The binder covers a patch of β-strands and adjoining loops on a DUF4258 domain-containing protein from Chloroflexota. Acidic side chains are plentiful on this surface, mixed with prolines, glycines, tyrosines and a few basic residues.

The target sequence is: MQIIYTRHARQRMKKRKVTTKQVEETLTYPDKVEPGDNGGDIAIRRYGGREVRVIYGEPEENNYVVYTVIKPRIR

The binder is a nanobody (VHH), which starts as: QVQLVESGGGLVQTGDSLRLSCAASGRIRRIQQLGWFRQAPGKERELVAAISWKLDISYYADFAKGRFTISRDNAKNMLYLRMSSLKPEDTAVYYCAASTSFSRDDGTVEYDYWGQGTQVTVSS

Predicted starting complex, target first:
């Protein structure tokens, strides 16, 4: 498995306190996957009262590009 | 556009086994989960089994547990349902379906693409 982080994704990970370990776990063992707006996908994994949402593309099998992350509260 | 084509249905006797196949074609890159559904005359369509396209996770309806096995072959874009110990109440049209979503909890997602179905008839 190879994961490439865009500059935007790294900035969002720092701002929202999302670790590379959490991104890796979310991509390999998601609770949900949903289609995204721009042709990418959204992998979602629960972490206590919050979700980590990884917006990504998979240009080749098992090669991921992470575009951004979101860490919303679960309601 | 995703096309799903089922095959392998037929007339069998109680206790027999049968394997259904579903060939997927078209723009299948975004498919996350596939499933088998069935519909008997006068009944609502019901889930038989579902499987994630990329993960090693599958789900079964209670009536299917222990008798049916869902599997996939991603290299051939094929979905399978092996049915054993068939009963007359398994008589139905069986449908292949595909979703662009995945859910780990119970496999409940909306299915976006459907095949035409294949008839399975189990005689006494």

Residues are numbered sequentially along each chain, without an antibody numbering scheme. All structures and binding outcomes here are computer predictions rather than measurements. Each step makes one or two swaps in the nanobody and is compared with the parent, the best design up to that point.

Step 1 combines p.Arg30Gly and p.Arg104Gln. In CDR1, Arg30 forms a salt bridge with target Asp41 and hydrogen bonds to the backbone of Gly39 and Gly40. In CDR3, Arg104 hydrogen bonds to target Tyr29 and the backbone of Pro30 and Asp31. Computed binding goes down sharply, and the parent stays. The variant cannot be placed reliably on the target. Removing positive charge from two loops facing acidic residues may be responsible, but the effects of the swaps cannot be separated.

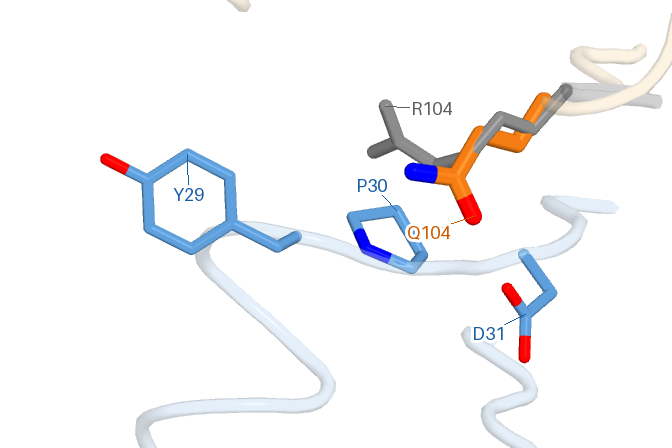
The p.Arg104Gln swap is shown by target Tyr29, Pro30 and Asp31, with the old side chain gray, the new one orange and target residues blue. Each close-up shows one of several predicted models, with close polar atoms joined by dashes; the text follows the consensus of the predictions, so the two can differ.

Step 2 is p.Gln32Arg, at a CDR1 glutamine that rests on target Val33 and hydrogen bonds to Asp41. The result is a large fall in computed binding, so the swap is dropped. No dependable binding pose emerges. Although an acid is nearby, arginine may be too long for this site.

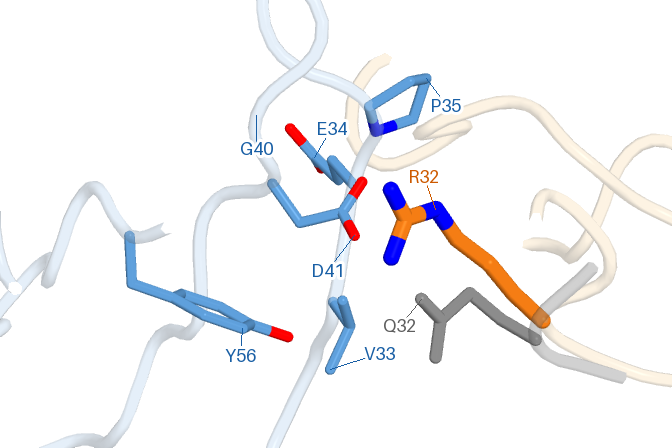
The p.Gln32Arg variant is laid onto the parent's pose near target Val33, Asp41 and Tyr56.

Step 3 pairs p.Arg30Tyr with p.Phe102Asn. Arg30 bridges to target Asp41, while Phe102 in CDR3 lies against target Lys32 and Val33 and bonds backbone to backbone with Val33. Computed binding drops steeply, and neither swap is kept. The complex is too uncertain for contacts to be read. Small, polar asparagine probably cannot replace the ring's packing, though the change at binder position 30 may also contribute.

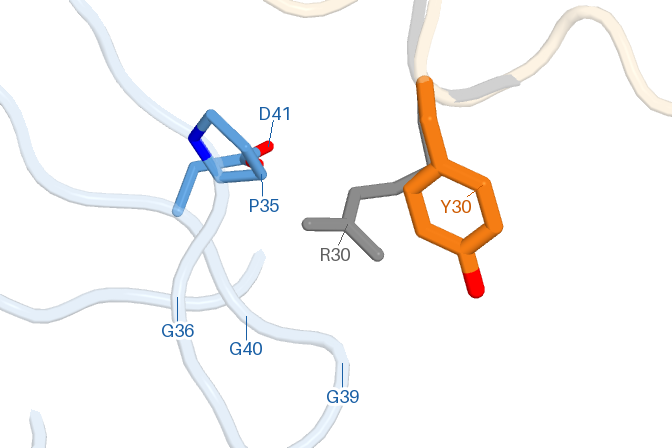
The p.Arg30Tyr swap is overlaid on the parent's pose beside target Gly39, Gly40 and Asp41.

Step 4, p.Ser101Arg, replaces a CDR3 serine that only grazes target Val33, Glu34 and Pro35. Computed binding goes up, and this variant becomes the parent. Arg101 lies against target Pro35, and the binder's Arg30 gains packing against target Asp41. The longer side chain likely reaches surface that serine cannot. Its charge may also suit the acidic surroundings, although it forms no salt bridge.

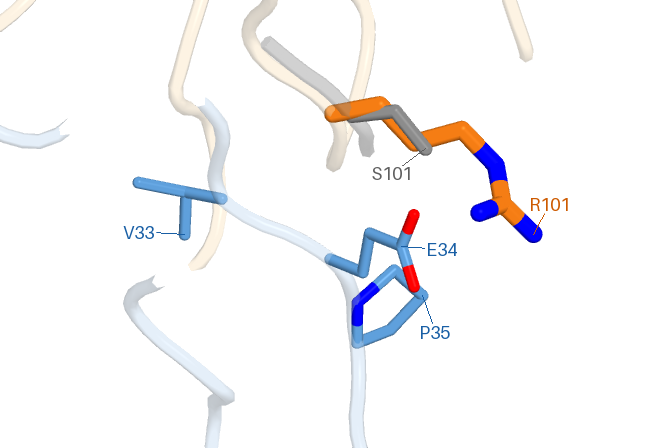
The p.Ser101Arg swap is shown with target Val33, Glu34 and Pro35.

Step 5 is p.Arg104Leu. In this parent, Arg104 has a salt bridge to target Asp31 as well as its hydrogen bonds along Tyr29, Pro30 and Asp31. Computed binding goes far down, and arginine is retained. Leucine preserves the backbone bond and packing with target Asp31 but loses the rest, and the binder's Asp105 loses a salt bridge to target Arg46. A short, purely nonpolar side chain seems a poor match for this polar edge.

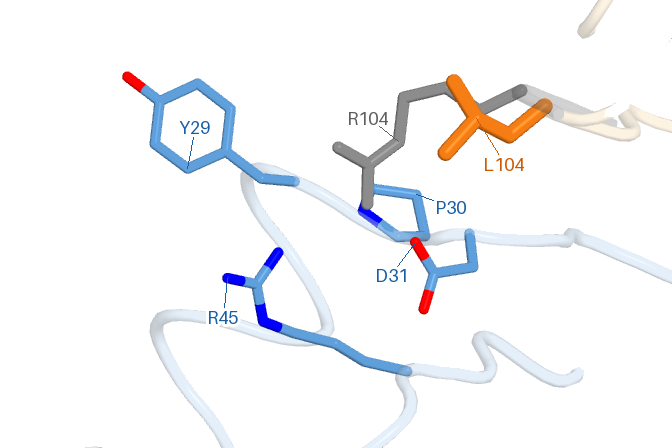
The p.Arg104Leu swap appears with target Tyr29, Pro30, Asp31 and Arg45.

Step 6 makes p.Ser103Tyr, where the CDR3 serine has only faint contact with target Asp31 and Lys32. A large drop in computed binding follows, leaving the parent in place. The variant has no trustworthy pose. One possibility is that a bulky ring disturbs the backbone bonds made by its binder neighbours, Phe102 and Arg104.

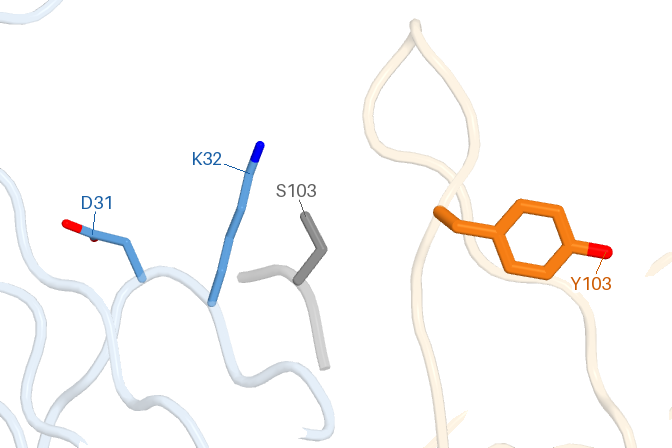
The p.Ser103Tyr variant is set on the parent's pose next to target Asp31 and Lys32.

Step 7 brings together p.Arg30Lys and p.Gln32Leu. Arg30 engages target Gly39, Gly40 and Asp41, and Gln32 now just rests on target Val33. Computed binding falls heavily, and both swaps are discarded. Where this variant sits is unclear. Lysine keeps the charge without arginine's spread of hydrogen bond donors, and leucine puts a branched, nonpolar group near an acid. Either could be the cause.

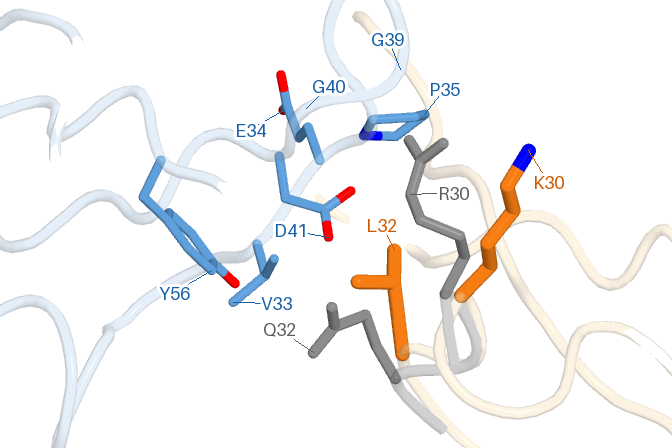
The p.Arg30Lys and p.Gln32Leu swaps are overlaid on the parent's pose near target Val33, Gly39, Gly40 and Asp41.

Step 8, p.Lys54Glu, changes a CDR2 lysine that forms a salt bridge with target Glu58. Computed binding goes down a long way, so lysine stays. Glu54 finds no lasting contact, and the binder's Arg30 stops packing against target Asp41. The charge reversal probably turns attraction into repulsion beside this acidic loop.

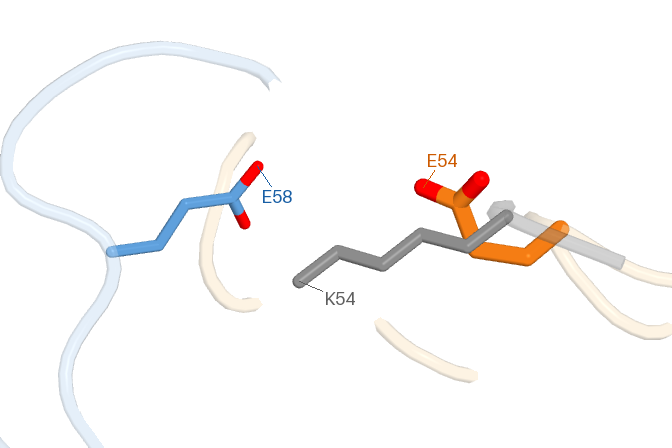
The p.Lys54Glu swap is shown with target Glu58.

Step 9 joins p.Lys54Tyr and p.Phe102His. Lys54 pairs with target Glu58, and Phe102 covers the target stretch from Pro30 to Val33. Computed binding is much lower, and the parent is unchanged. No reliable complex is predicted. Losing the salt bridge and making the ring smaller and more polar are both plausible causes.

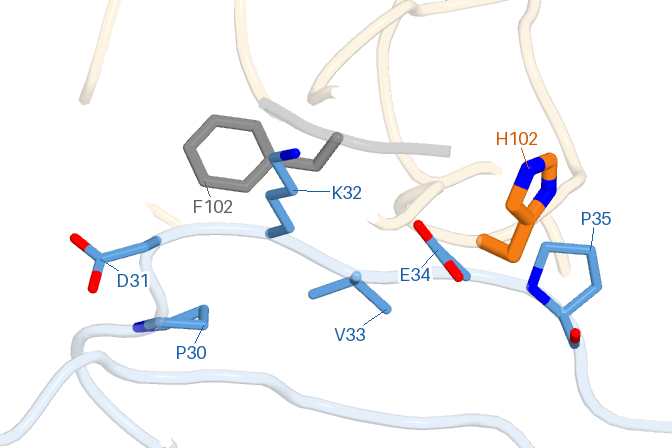
The p.Phe102His swap is laid onto the parent's pose along target Pro30 to Pro35.

Step 10 combines p.Arg29Leu and p.Trp53Arg. Arg29 in CDR1 merely brushes the target loop from Glu58 to Glu61, and Trp53 in CDR2 has no consistent contact. Computed binding rises, and both swaps pass into the new parent. Leu29 leans on target Glu61, Arg53 forms a salt bridge with that same glutamate, and Lys54 gains a hydrogen bond to target Tyr64. Together the swaps appear to move a positive charge to where it can reach a partner, though neither can be credited alone.

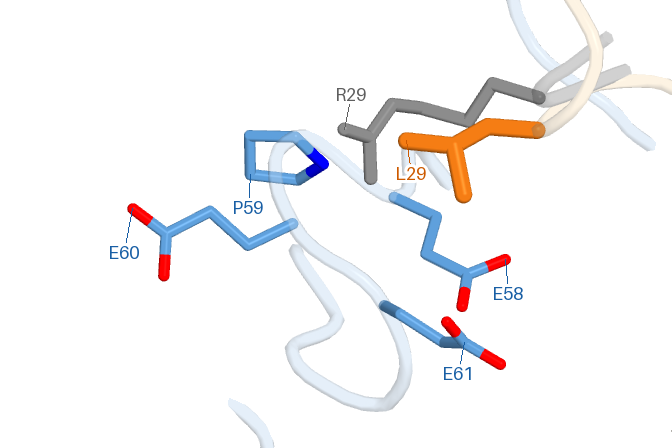
The p.Arg29Leu swap appears beside target Glu58, Pro59, Glu60 and Glu61.

Step 11 makes p.Thr100Arg and p.Arg101Tyr, at two CDR3 residues that both touch target Pro35. Computed binding holds about level, and the pair is not adopted. Both new side chains still meet Pro35, and Tyr101 also reaches target Glu34. With the proline still covered and the charge just shifted by one position, the exchange may be roughly even.

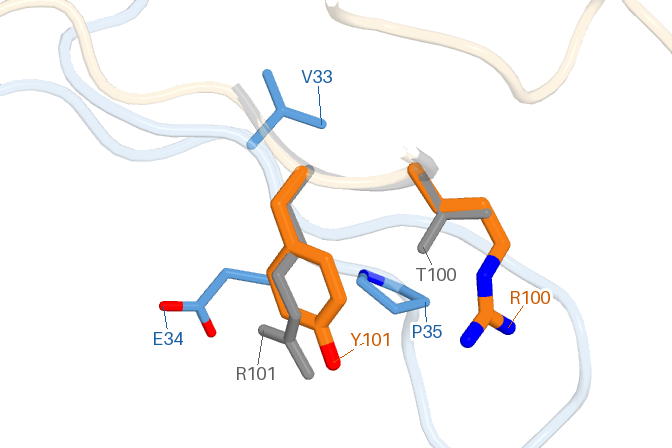
The p.Thr100Arg and p.Arg101Tyr swaps are shown with target Val33, Glu34 and Pro35.

Step 12 is p.Ser103Asp, at the serine that skims target Asp31 and Lys32. There is little change in computed binding, and serine remains. Asp103 sits against target Lys32 and forms a salt bridge with it. That attraction may be offset by nearby Asp31 on the target, or by the cost of stripping water from the charges.

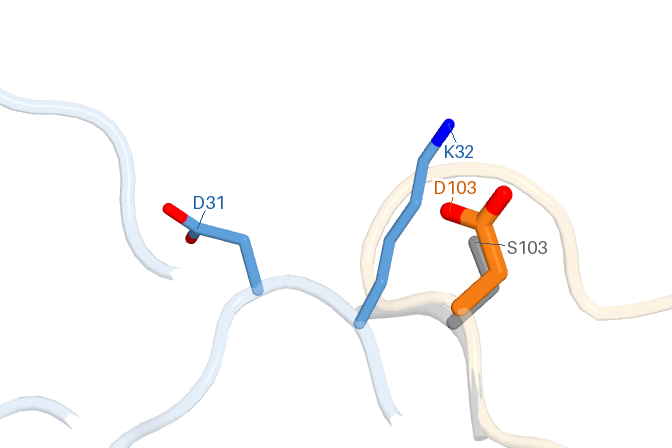
The p.Ser103Asp swap is drawn next to target Asp31 and Lys32.

Step 13 pairs p.Gln32His with p.Thr100Arg. Gln32 rests on target Val33, and Thr100 on target Pro35. Computed binding goes up, making this variant the parent. His32 keeps the Val33 contact and adds a hydrogen bond to target Asp41. Arg100 stays on Pro35, while Arg30 loses its packing against target Gly39. A compact ring that both packs and hydrogen bonds may explain the gain, but so may the added charge, since this time Arg101 is retained alongside Arg100.

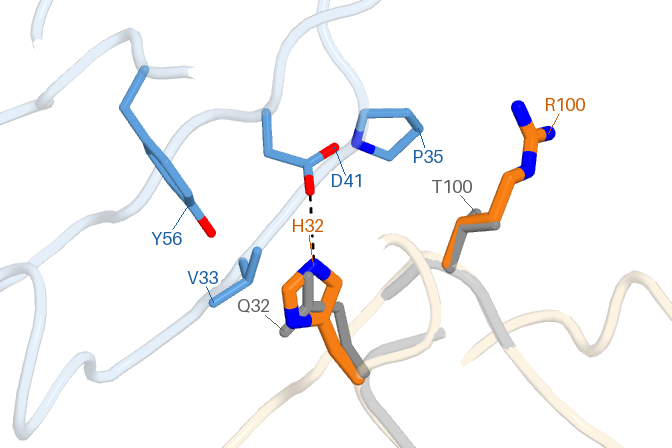
The p.Gln32His and p.Thr100Arg swaps appear with target Val33, Pro35, Asp41 and Tyr56.

Step 14 combines p.Arg30Tyr and p.Leu55Lys. Arg30 holds target Asp41 and the backbone of Gly39 and Gly40, while Leu55 in CDR2 lightly touches target Thr28, Tyr29 and Pro30. Computed binding goes down steeply, and both swaps are set aside. Tyr30 retains only the bond to Gly39. Lys55 lies against target Thr28 and hydrogen bonds to its backbone. The lost salt bridge might matter, as might a charge replacing leucine, but the pair does not show which.

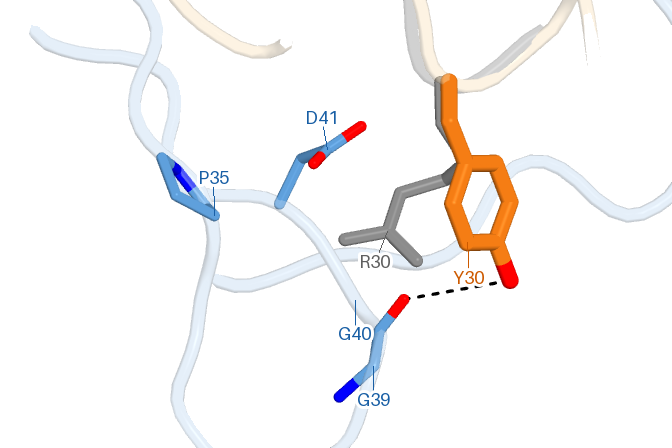
The p.Arg30Tyr swap is shown near target Pro35, Gly39, Gly40 and Asp41.

Step 15 makes p.Arg30Trp and p.Arg104Tyr. Arg30 has the same partners as in the previous step. Arg104 bonds to target Pro30 and Asp31, but also lies close to the like charge of target Arg45. Computed binding stays about the same, and the parent keeps its arginines. Trp30 hardly reaches target Gly39, while Tyr104 preserves the backbone bond and packing with Asp31. Elsewhere in the binder, Leu55 settles on target Tyr29, Phe102 loses contact with Asp31, and Asp105 comes near that acid. Relief of the repulsion from Arg45 may help, but the contacts do not explain why losing these salt bridges costs so little.

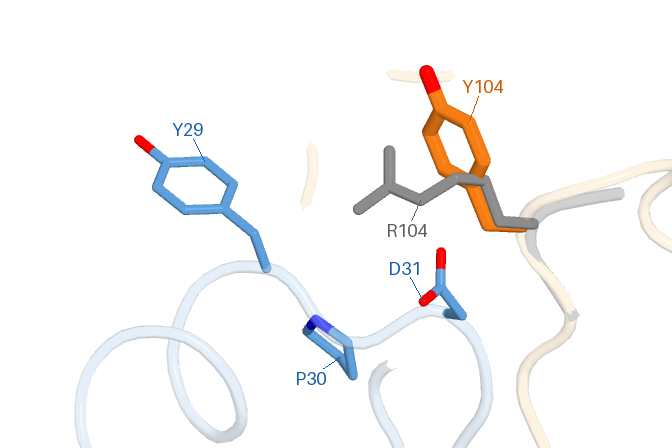
The p.Arg104Tyr swap is drawn with target Tyr29, Pro30 and Asp31.

Step 16 joins p.Arg53Tyr and p.Lys54Ser. Arg53 pairs with target Glu61, and Lys54 with target Glu58 and Tyr64. Computed binding falls far below that of the parent, which is kept. Neither new residue holds a stable contact, although the binder's Arg30 and Leu55 gain packing on target Gly39 and Tyr29, respectively. As in step 8, the likely cause is the loss of positive charge facing the glutamate loop.

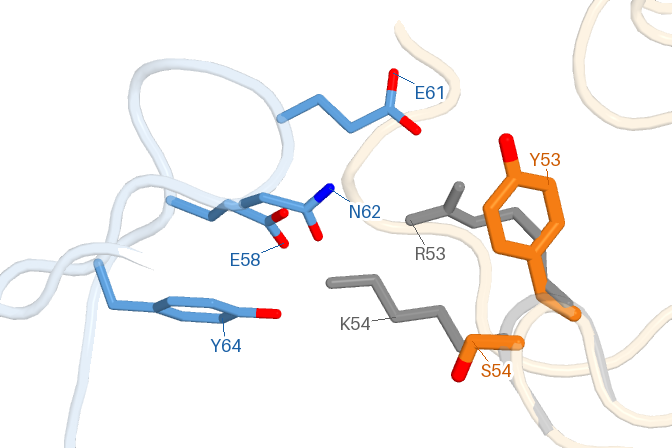
The p.Arg53Tyr and p.Lys54Ser swaps appear with target Glu58, Glu61, Asn62 and Tyr64.

The best design overall comes from step 13 and carries p.Arg29Leu, p.Gln32His, p.Trp53Arg, p.Thr100Arg and p.Ser101Arg. Its computed binding is far above that of the start, and its interface is predicted with confidence.

Its sequence is: QVQLVESGGGLVQTGDSLRLSCAASGRILRIHQLGWFRQAPGKERELVAAISRKLDISYYADFAKGRFTISRDNAKNMLYLRMSSLKPEDTAVYYCAASRRFSRDDGTVEYDYWGQGTQVTVSS

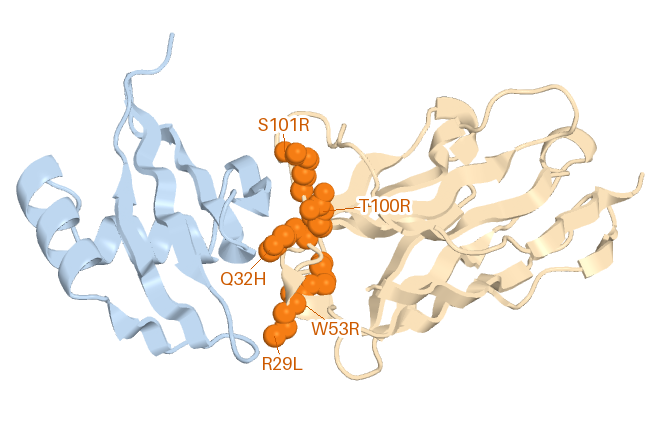
The whole final complex is shown with the target pale blue, the binder pale orange and the side chains that differ from the start as orange spheres.

Against this target, the predictions favor positive charge placed within reach of the acidic loop. Binder Lys54 facing target Glu58 has the most direct support. Arg53 and Leu29, which arrive as a pair, add a salt bridge and packing at target Glu61. Along the target strand, the favored CDR3 has long side chains at 100 and 101 over target Pro35, with arginine at 101 helping on its own. It also has Phe102 across target Pro30 to Val33, and backbone hydrogen bonds from binder positions 102 and 104. Binder position 32 appears to suit a modest-sized polar residue, such as histidine, between target Val33 and Asp41.

Arginines at binder positions 30 and 104 pair with target Asp41 and Asp31 and are a sound default, although tryptophan and tyrosine together do about as well. In the binder, the predictions argue against an acid at 54, arginine at 32, a bulky ring at 103 and leucine at 104. They also disfavor removing both CDR2 charges at 53 and 54 and, on the evidence of paired swaps only, replacing Phe102 with a smaller polar residue.